Mutating a nanobody against a bacterial Aha1-like domain

A loop tryptophan marked the binding site on the target, a bacterial protein containing an Activator of Hsp90 ATPase homologue 1/2-like C-terminal domain. The site also took in a helix, strands bearing hydrophobic side chains and several acidic loop residues. All structures and binding effects described here were computed, and none was measured.

Target sequence: MKESDRIKVSVMVEAPLDFVWTCWVTPKHITQWNHASPDWHTPGATNDLKEDGRFSYRMEAKDGSVGFDFEGTYTEIKEKERIAFTLDDGRGVRVLFIPKEDGVLVEETFDPEEENSKELQRSGWQAILNSFKTYVESKNK

Starting nanobody sequence: QVQLQESGGGLVQPGGSLRLSCAASGTDSLLFDLGWYRQAPGKERELVASIPLFGRKFYAESVEGRFTISRDNVKNTLYLQMNSLKPEDTAMYYCRDFSSGSWGQGTQVTVSS

Co-folded model of the target and the binder:
Amino acid sequence: MKESDRIKVSVMVEAPLDFVWTCWVTPKHITQWNHASPDWHTPGATNDLKEDGRFSYRMEAKDGSVGFDFEGTYTEIKEKERIAFTLDDGRGVRVLFIPKEDGVLVEETFDPEEENSKELQRSGWQAILNSFKTYVESKNK
Amino acid sequence: QVQLQESGGGLVQPGGSLRLSCAASGTDSLLFDLGWYRQAPGKERELVASIPLFGRKFYAESVEGRFTISRDNVKNTLYLQMNSLKPEDTAMYYCRDFSSGSWGQGTQVTVSS
């Protein structure tokens, strides 16, 4: 997919790089931040953080009425710098951890799917990043 | 503050078709996760179909292959195409926004000869 067709979202996280990374990759943290809205949660996560390793995040509506697994396979891991993976539907994702003076810029770039508009997809992925920022900063005090 | 309004229900013969619509208003926010529920008299409300942003469409086993959920993001409208309707599909049908937890008022579907 051409870079111009990909969707990019980002958030500035005011916390040390080591902690930002740990919160991103550790299942106990992932289950606390991985949701786009307050009526959803991630009750379980597994993460085999290595090239060709797999991750799986169980995402559910809090009332238990509906859920699914968000899953993929890692294609590149550079500790505290970059993660790339392919979702089970074939979409590629790249995550950058960019150190800044007062924090870390976390940037996700991903291939769009065709069912939902690009605007809806961007907003949903951004909402999860915003949840991540709130979570990490609340734990880092 | 999201307001959901269903339409398109009615009386139809077995084997017939209906298309339900759910118009969303009262918010500038995008609606990420939407679904259709139904409630027959004396029964609990059940999930019929959903269209989540991060997952695949879901259909209850009883309607799979006959019902199709879709959305029009420009019109901010959720649809349920119901084909090959059976008397057991008779129910009040509700749309739901999972993000806010909001429900519509419902639209009645009655399948009878």

Numbering ran sequentially along each chain, with no antibody scheme. In the starting model, the binder's CDR1 lay against the target's Trp40 and the helix around Leu120, CDR2 reached from that helix to Met59 and Phe68, and CDR3 met Trp40, Asp63 and Val66. A script chose the mutations, and each round was compared with the current lead, initially the starting design.

Round 1 put leucine in place of Phe54 and valine in place of Ser100, which was predicted to weaken binding. In CDR2, Phe54 had nestled among the target's Met59, Phe68, Gly124, Trp125 and Ile128, while Ser100 in CDR3 only grazed target Asp39. The variant could not be placed reliably on the target. Losing the ring seemed the likelier cause, though the mutations were not separated.

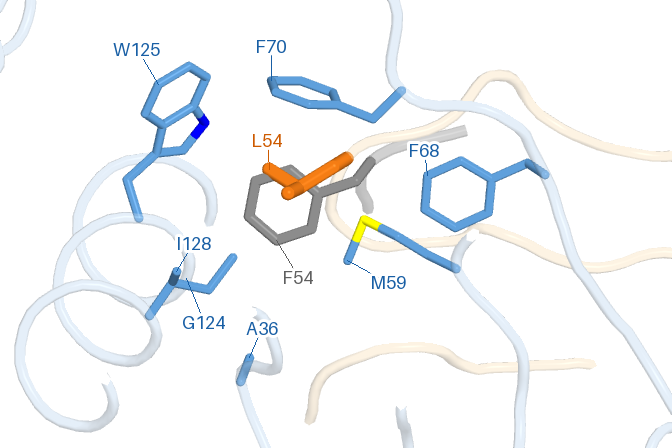
Leucine in place of Phe54 near Met59, Phe68 and Trp125, with the old side chain gray, the new one orange and target residues blue. The close-ups each come from a single predicted structure, whose polar contacts are dashed; some don't hold up in repeat predictions, and the text doesn't count them.

In round 2, asparagine in place of Asp33 was predicted to be strongly deleterious. This CDR1 aspartate had rested against the target's Trp40 and hydrogen-bonded to it. Asparagine keeps the size but drops the charge, so it may have been a poorer acceptor in this setting; no dependable model of the complex emerged to check that.

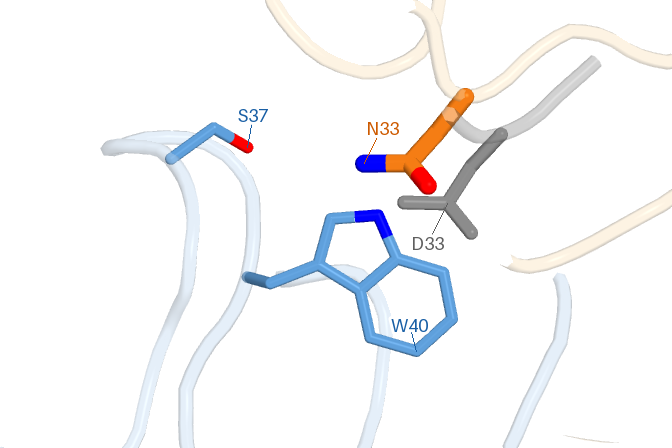
Asparagine in place of Asp33, with target Ser37 and Trp40.

With valine in place of Phe54, the round 3 design was expected to be a much weaker binder. Its position on the target was uncertain. A short, branched side chain probably could not fill the hydrophobic space that the ring had occupied between target Met59, Phe68 and Trp125.

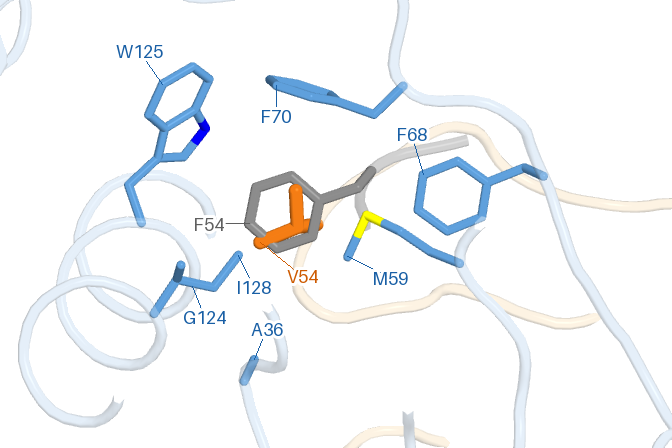
Valine in place of Phe54, among target Met59, Phe68, Trp125 and Ile128.

Round 4 tried asparagine in place of Gly55 and was predicted to weaken binding. The CDR2 glycine had only brushed the target's Phe68, and the variant gave no trustworthy binding geometry. That faint contact explained little, although the loop may have needed glycine's flexibility or small size.

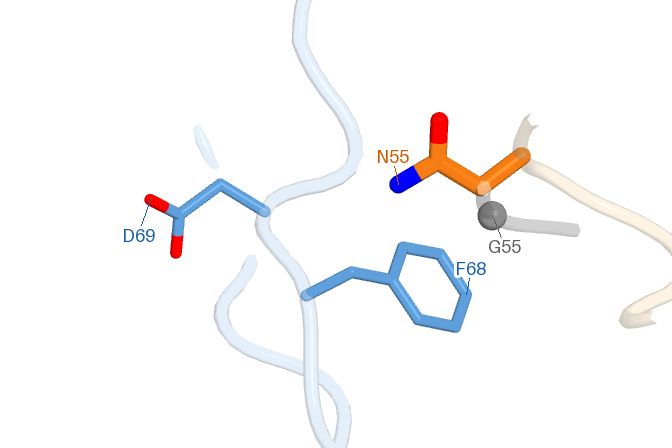
Asparagine in place of Gly55, near target Phe68 and Asp69.

Tyrosine in place of Ser99, in round 5, was predicted to be deleterious. This CDR3 serine had sat at the fringe of the target's Ser37, Pro38 and Asp39. The variant's docking was unresolved, but a large ring might have crowded that loop.

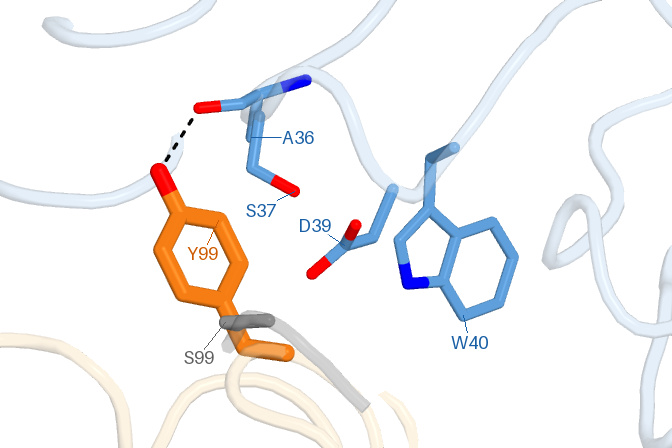
Tyrosine in place of Ser99, beside target Ser37, Asp39 and Trp40.

Round 6 brought lysine in place of Arg56, a mutation predicted to strengthen binding. Neither side chain at this CDR2 position held a lasting contact with the target. Next door, the binder's Lys57 settled against target Glu115, already its salt-bridge partner, while binder Gly101 lost a backbone hydrogen bond to target Asp39. Any benefit was presumably indirect. This design became the current lead.

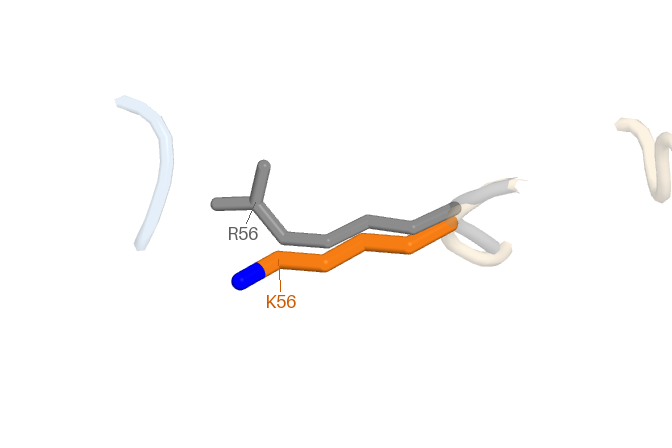
Lysine in place of Arg56, with no target residue near enough to show.

Round 7 combined arginine in place of Leu30 with asparagine in place of Ser50, and a much weaker binder was expected. Leu30 in CDR1 had lain against Glu119 and Leu120 of the target helix, whereas Ser50 in CDR2 scarcely reached target Val66. No credible complex was obtained. Arginine may have spoiled a hydrophobic contact, but either mutation could have been responsible.

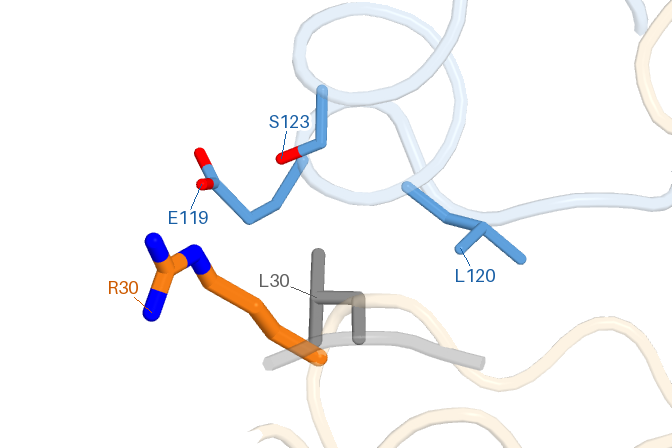
Arginine in place of Leu30, with target Glu119, Leu120 and Ser123.

In round 8, tyrosine in place of Asp33 was predicted to weaken binding sharply. The aspartate had supplied a compact hydrogen-bonding partner for target Trp40. A bulky ring probably fitted that space poorly, though the variant could not be positioned with confidence.

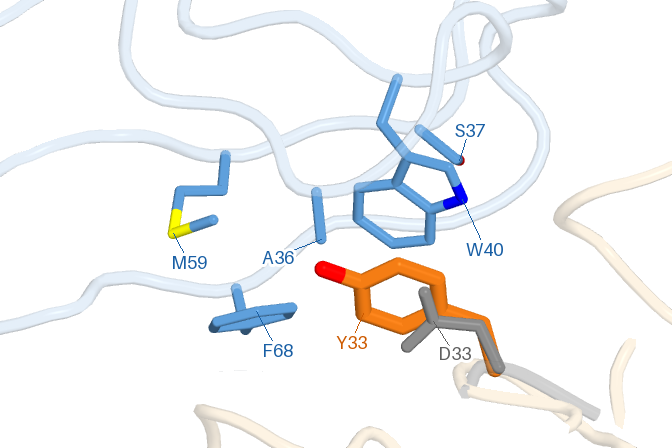
Tyrosine in place of Asp33, near target Trp40, Met59 and Phe68.

Tyrosine in place of Leu53 followed in round 9 and was predicted to be highly deleterious. This CDR2 leucine had fitted against the target's Asn116, Leu120, Gln121 and Gly124. Glycine lets a neighbor come close to a helix backbone, and the longer, rigid tyrosine may have prevented that approach. The model left the binding mode unsettled.

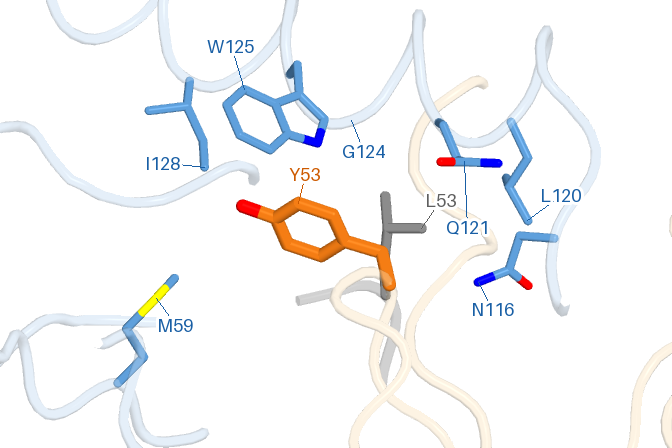
Tyrosine in place of Leu53, facing target Asn116, Leu120, Gln121 and Gly124.

Round 10 placed phenylalanine in place of Pro52, and the design was expected to be a much stronger binder. The CDR2 proline had contacted only target Phe68. The new ring spanned the target's Trp40, Val66 and Phe68, and the residue's backbone hydrogen-bonded to target Asn116.

The surrounding contacts shifted too. The binder's Phe54 and Gly55 gained backbone hydrogen bonds to target Arg91 and Glu113, respectively, and its Lys56 came to rest on target Phe68. Binder Tyr37 gave up its hydrogen bond to target Ser65, and Leu53 drew away from target Asn116 and Leu120. Fuller coverage of the hydrophobic patch and a reseated CDR2 plausibly outweighed those losses. The variant took over as the current lead.

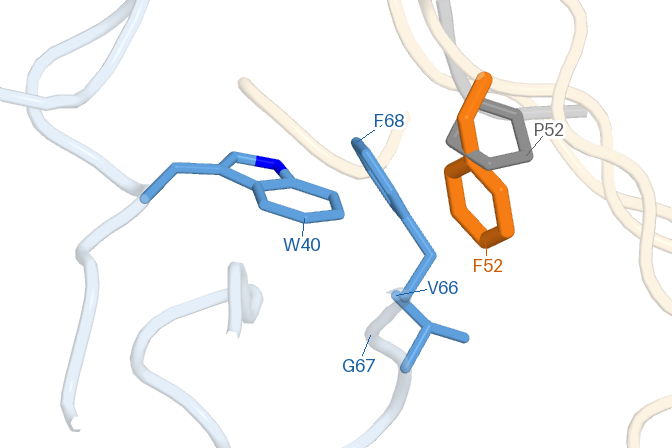
Phenylalanine in place of Pro52, with target Trp40, Val66 and Phe68.

Lysine in place of Phe58, in round 11, was predicted to be about neutral. The CDR2 phenylalanine had made no persistent target contact. Lysine hydrogen-bonded to the backbone of target Gly67, and the binder's Arg96 gained a hydrogen bond to target Ser65. However, the lysine also lay near the target's Arg58, where charge repulsion may have offset the gains. It was not kept.

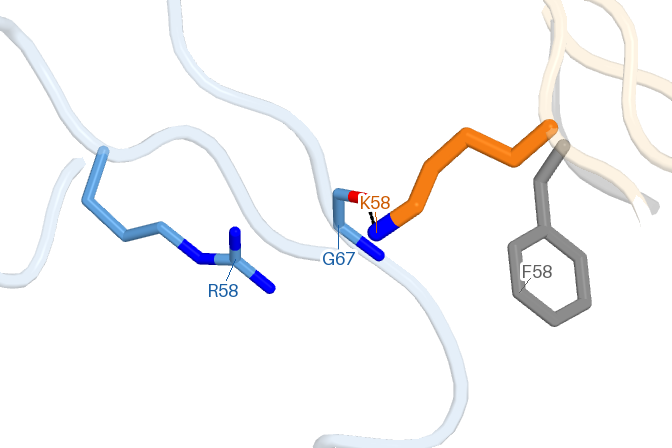
Lysine in place of Phe58, near target Arg58 and Gly67.

For round 12, glycine in place of Leu31 was predicted to weaken binding greatly. The CDR1 leucine had made only glancing contact with target Leu120, and glycine made no steady contact. The binder's neighboring Leu30 also came away from target Glu119 and Leu120, suggesting that Leu31 had helped hold the loop in shape.

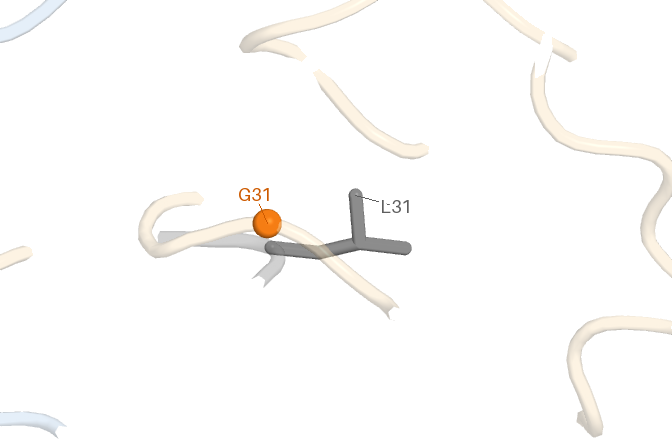
Glycine in place of Leu31, with no target residue within drawing range.

Round 13 paired glycine in place of Asp33 with glutamate in place of Phe54 and was predicted to be severely deleterious. In the current lead, Asp33 leaned on target Trp40, now without the hydrogen bond, and Phe54 sat among target Met59, Phe68, Phe70, Trp125 and Ile128. No reliable arrangement was found. Stripping one side chain and putting a charge into a hydrophobic pocket could both have hurt.

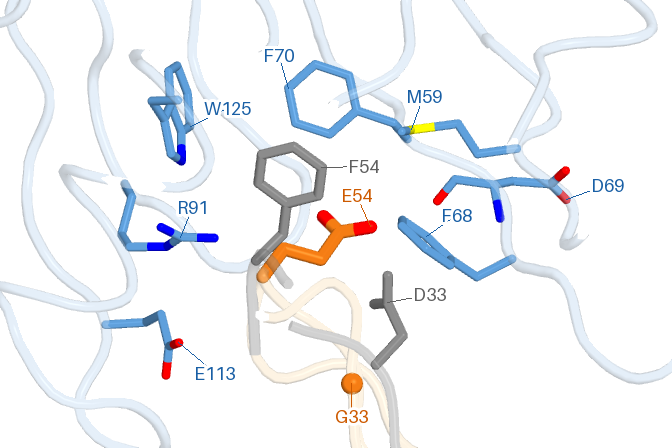
Glutamate in place of Phe54 and glycine in place of Asp33, with target Met59, Phe68, Phe70 and Trp125.

In round 14, tyrosine in place of Phe32 together with asparagine in place of Asp33 was predicted to be beneficial. Like the phenylalanine, the CDR1 tyrosine lay across the target's Ala36, Leu120, Ser123 and Gly124. It lost contact with Ala127 but hydrogen-bonded to both the side chain and backbone of Ser123. Asn33 stayed against target Trp40, while binder Leu30 slipped off target Leu120.

The new hydrogen bonds offered a plausible explanation, although neither mutation was tested alone on this lead. Asparagine had fared badly in round 2, when Asp33 still hydrogen-bonded to Trp40, so its effect may have depended on its surroundings. Both mutations were carried into the new current lead.

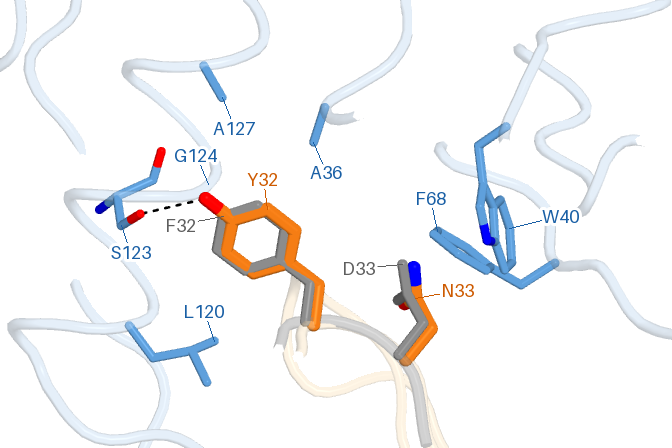
Tyrosine in place of Phe32 and asparagine in place of Asp33, with target Ala36, Trp40, Leu120 and Ser123.

Round 15 introduced histidine in place of Phe54 and tryptophan in place of Ser99, giving what was expected to be a far weaker binder. Phe54 had contacted target Met59, Phe68, Phe70 and Trp125, and Ser99 by then hydrogen-bonded to target Ser37. The complex could not be modelled convincingly. A more polar ring in the pocket and extra bulk beside the loop were both possible causes.

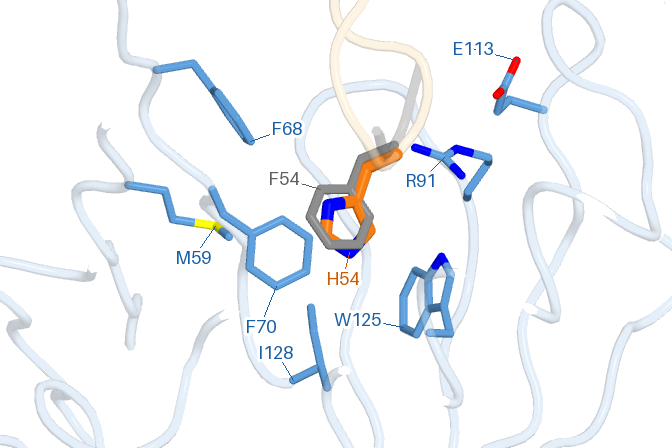
Histidine in place of Phe54, among target Met59, Phe68, Phe70 and Trp125.

Glutamate in place of Ser50, in round 16, was predicted to weaken binding substantially. Both side chains only skimmed target Val66. The binder's Phe98 picked up contacts with target Ala61 and Asp63, but its framework residues Arg71 and Asn73 lost their hold on target Leu120, and Asn73 its hydrogen bond to target Ser117. The larger, charged residue may have tilted the nanobody away from the helix.

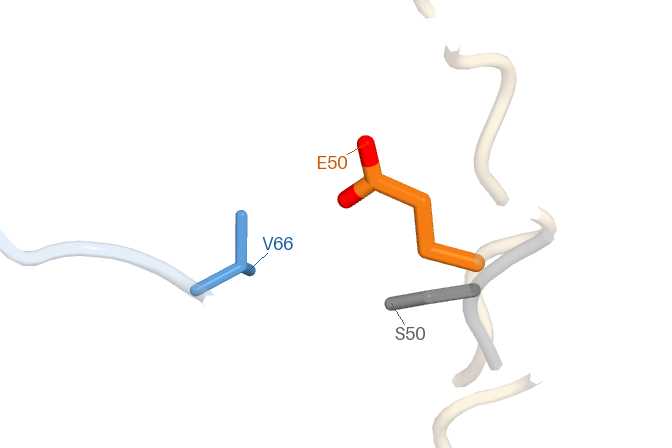
Glutamate in place of Ser50, beside target Val66.

Round 17 set leucine in place of Tyr32, which was predicted to be deleterious. Leucine still reached target Leu120 and Gly124 but lost Ala36 and Ser123, hydrogen bonds included. Hydrophobicity alone apparently could not replace the ring's reach and its hydroxyl.

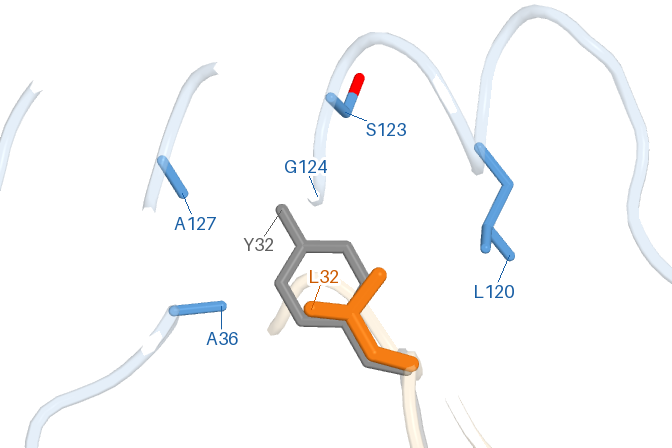
Leucine in place of Tyr32, with target Ala36, Leu120, Ser123 and Gly124.

The best design overall came from round 14, with tyrosine in place of Phe32, asparagine in place of Asp33, phenylalanine in place of Pro52 and lysine in place of Arg56. Its interface was modelled with confidence, and it was expected to be a much stronger binder than the starting nanobody.

Final nanobody sequence: QVQLQESGGGLVQPGGSLRLSCAASGTDSLLYNLGWYRQAPGKERELVASIFLFGKKFYAESVEGRFTISRDNVKNTLYLQMNSLKPEDTAMYYCRDFSSGSWGQGTQVTVSS

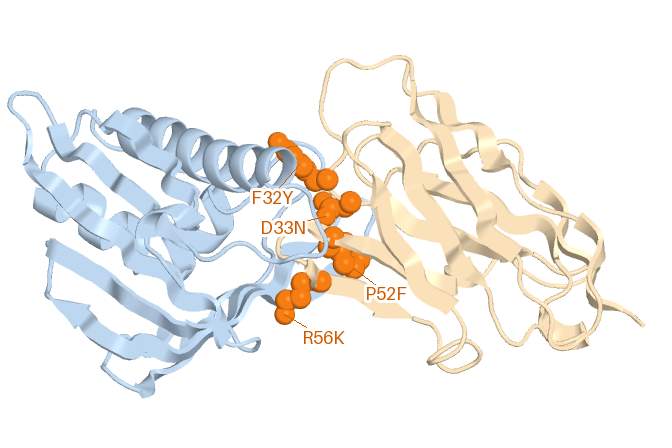
The final complex, with the target pale blue, the binder pale orange and side chains that differ from the start as orange spheres.

The predictions favored aromatic side chains at the heart of this interface: binder Phe52 across the target's Trp40, Val66 and Phe68, Phe54 in the pocket of Met59, Phe68, Phe70 and Trp125, and Tyr32 on the helix, hydrogen-bonded to Ser123. They also favored a compact polar residue at binder position 33 and leucine at 31 and 53. Binder Phe98 added cover for target Trp40, while Lys57 and Arg96 paired with target Glu115 and Asp63, although these three were never varied. The predictions argued against smaller or more polar residues at binder position 54, tyrosine at 33 or 53, and larger replacements for Ser50, Gly55 or Ser99, even where the original residue had hardly met the target.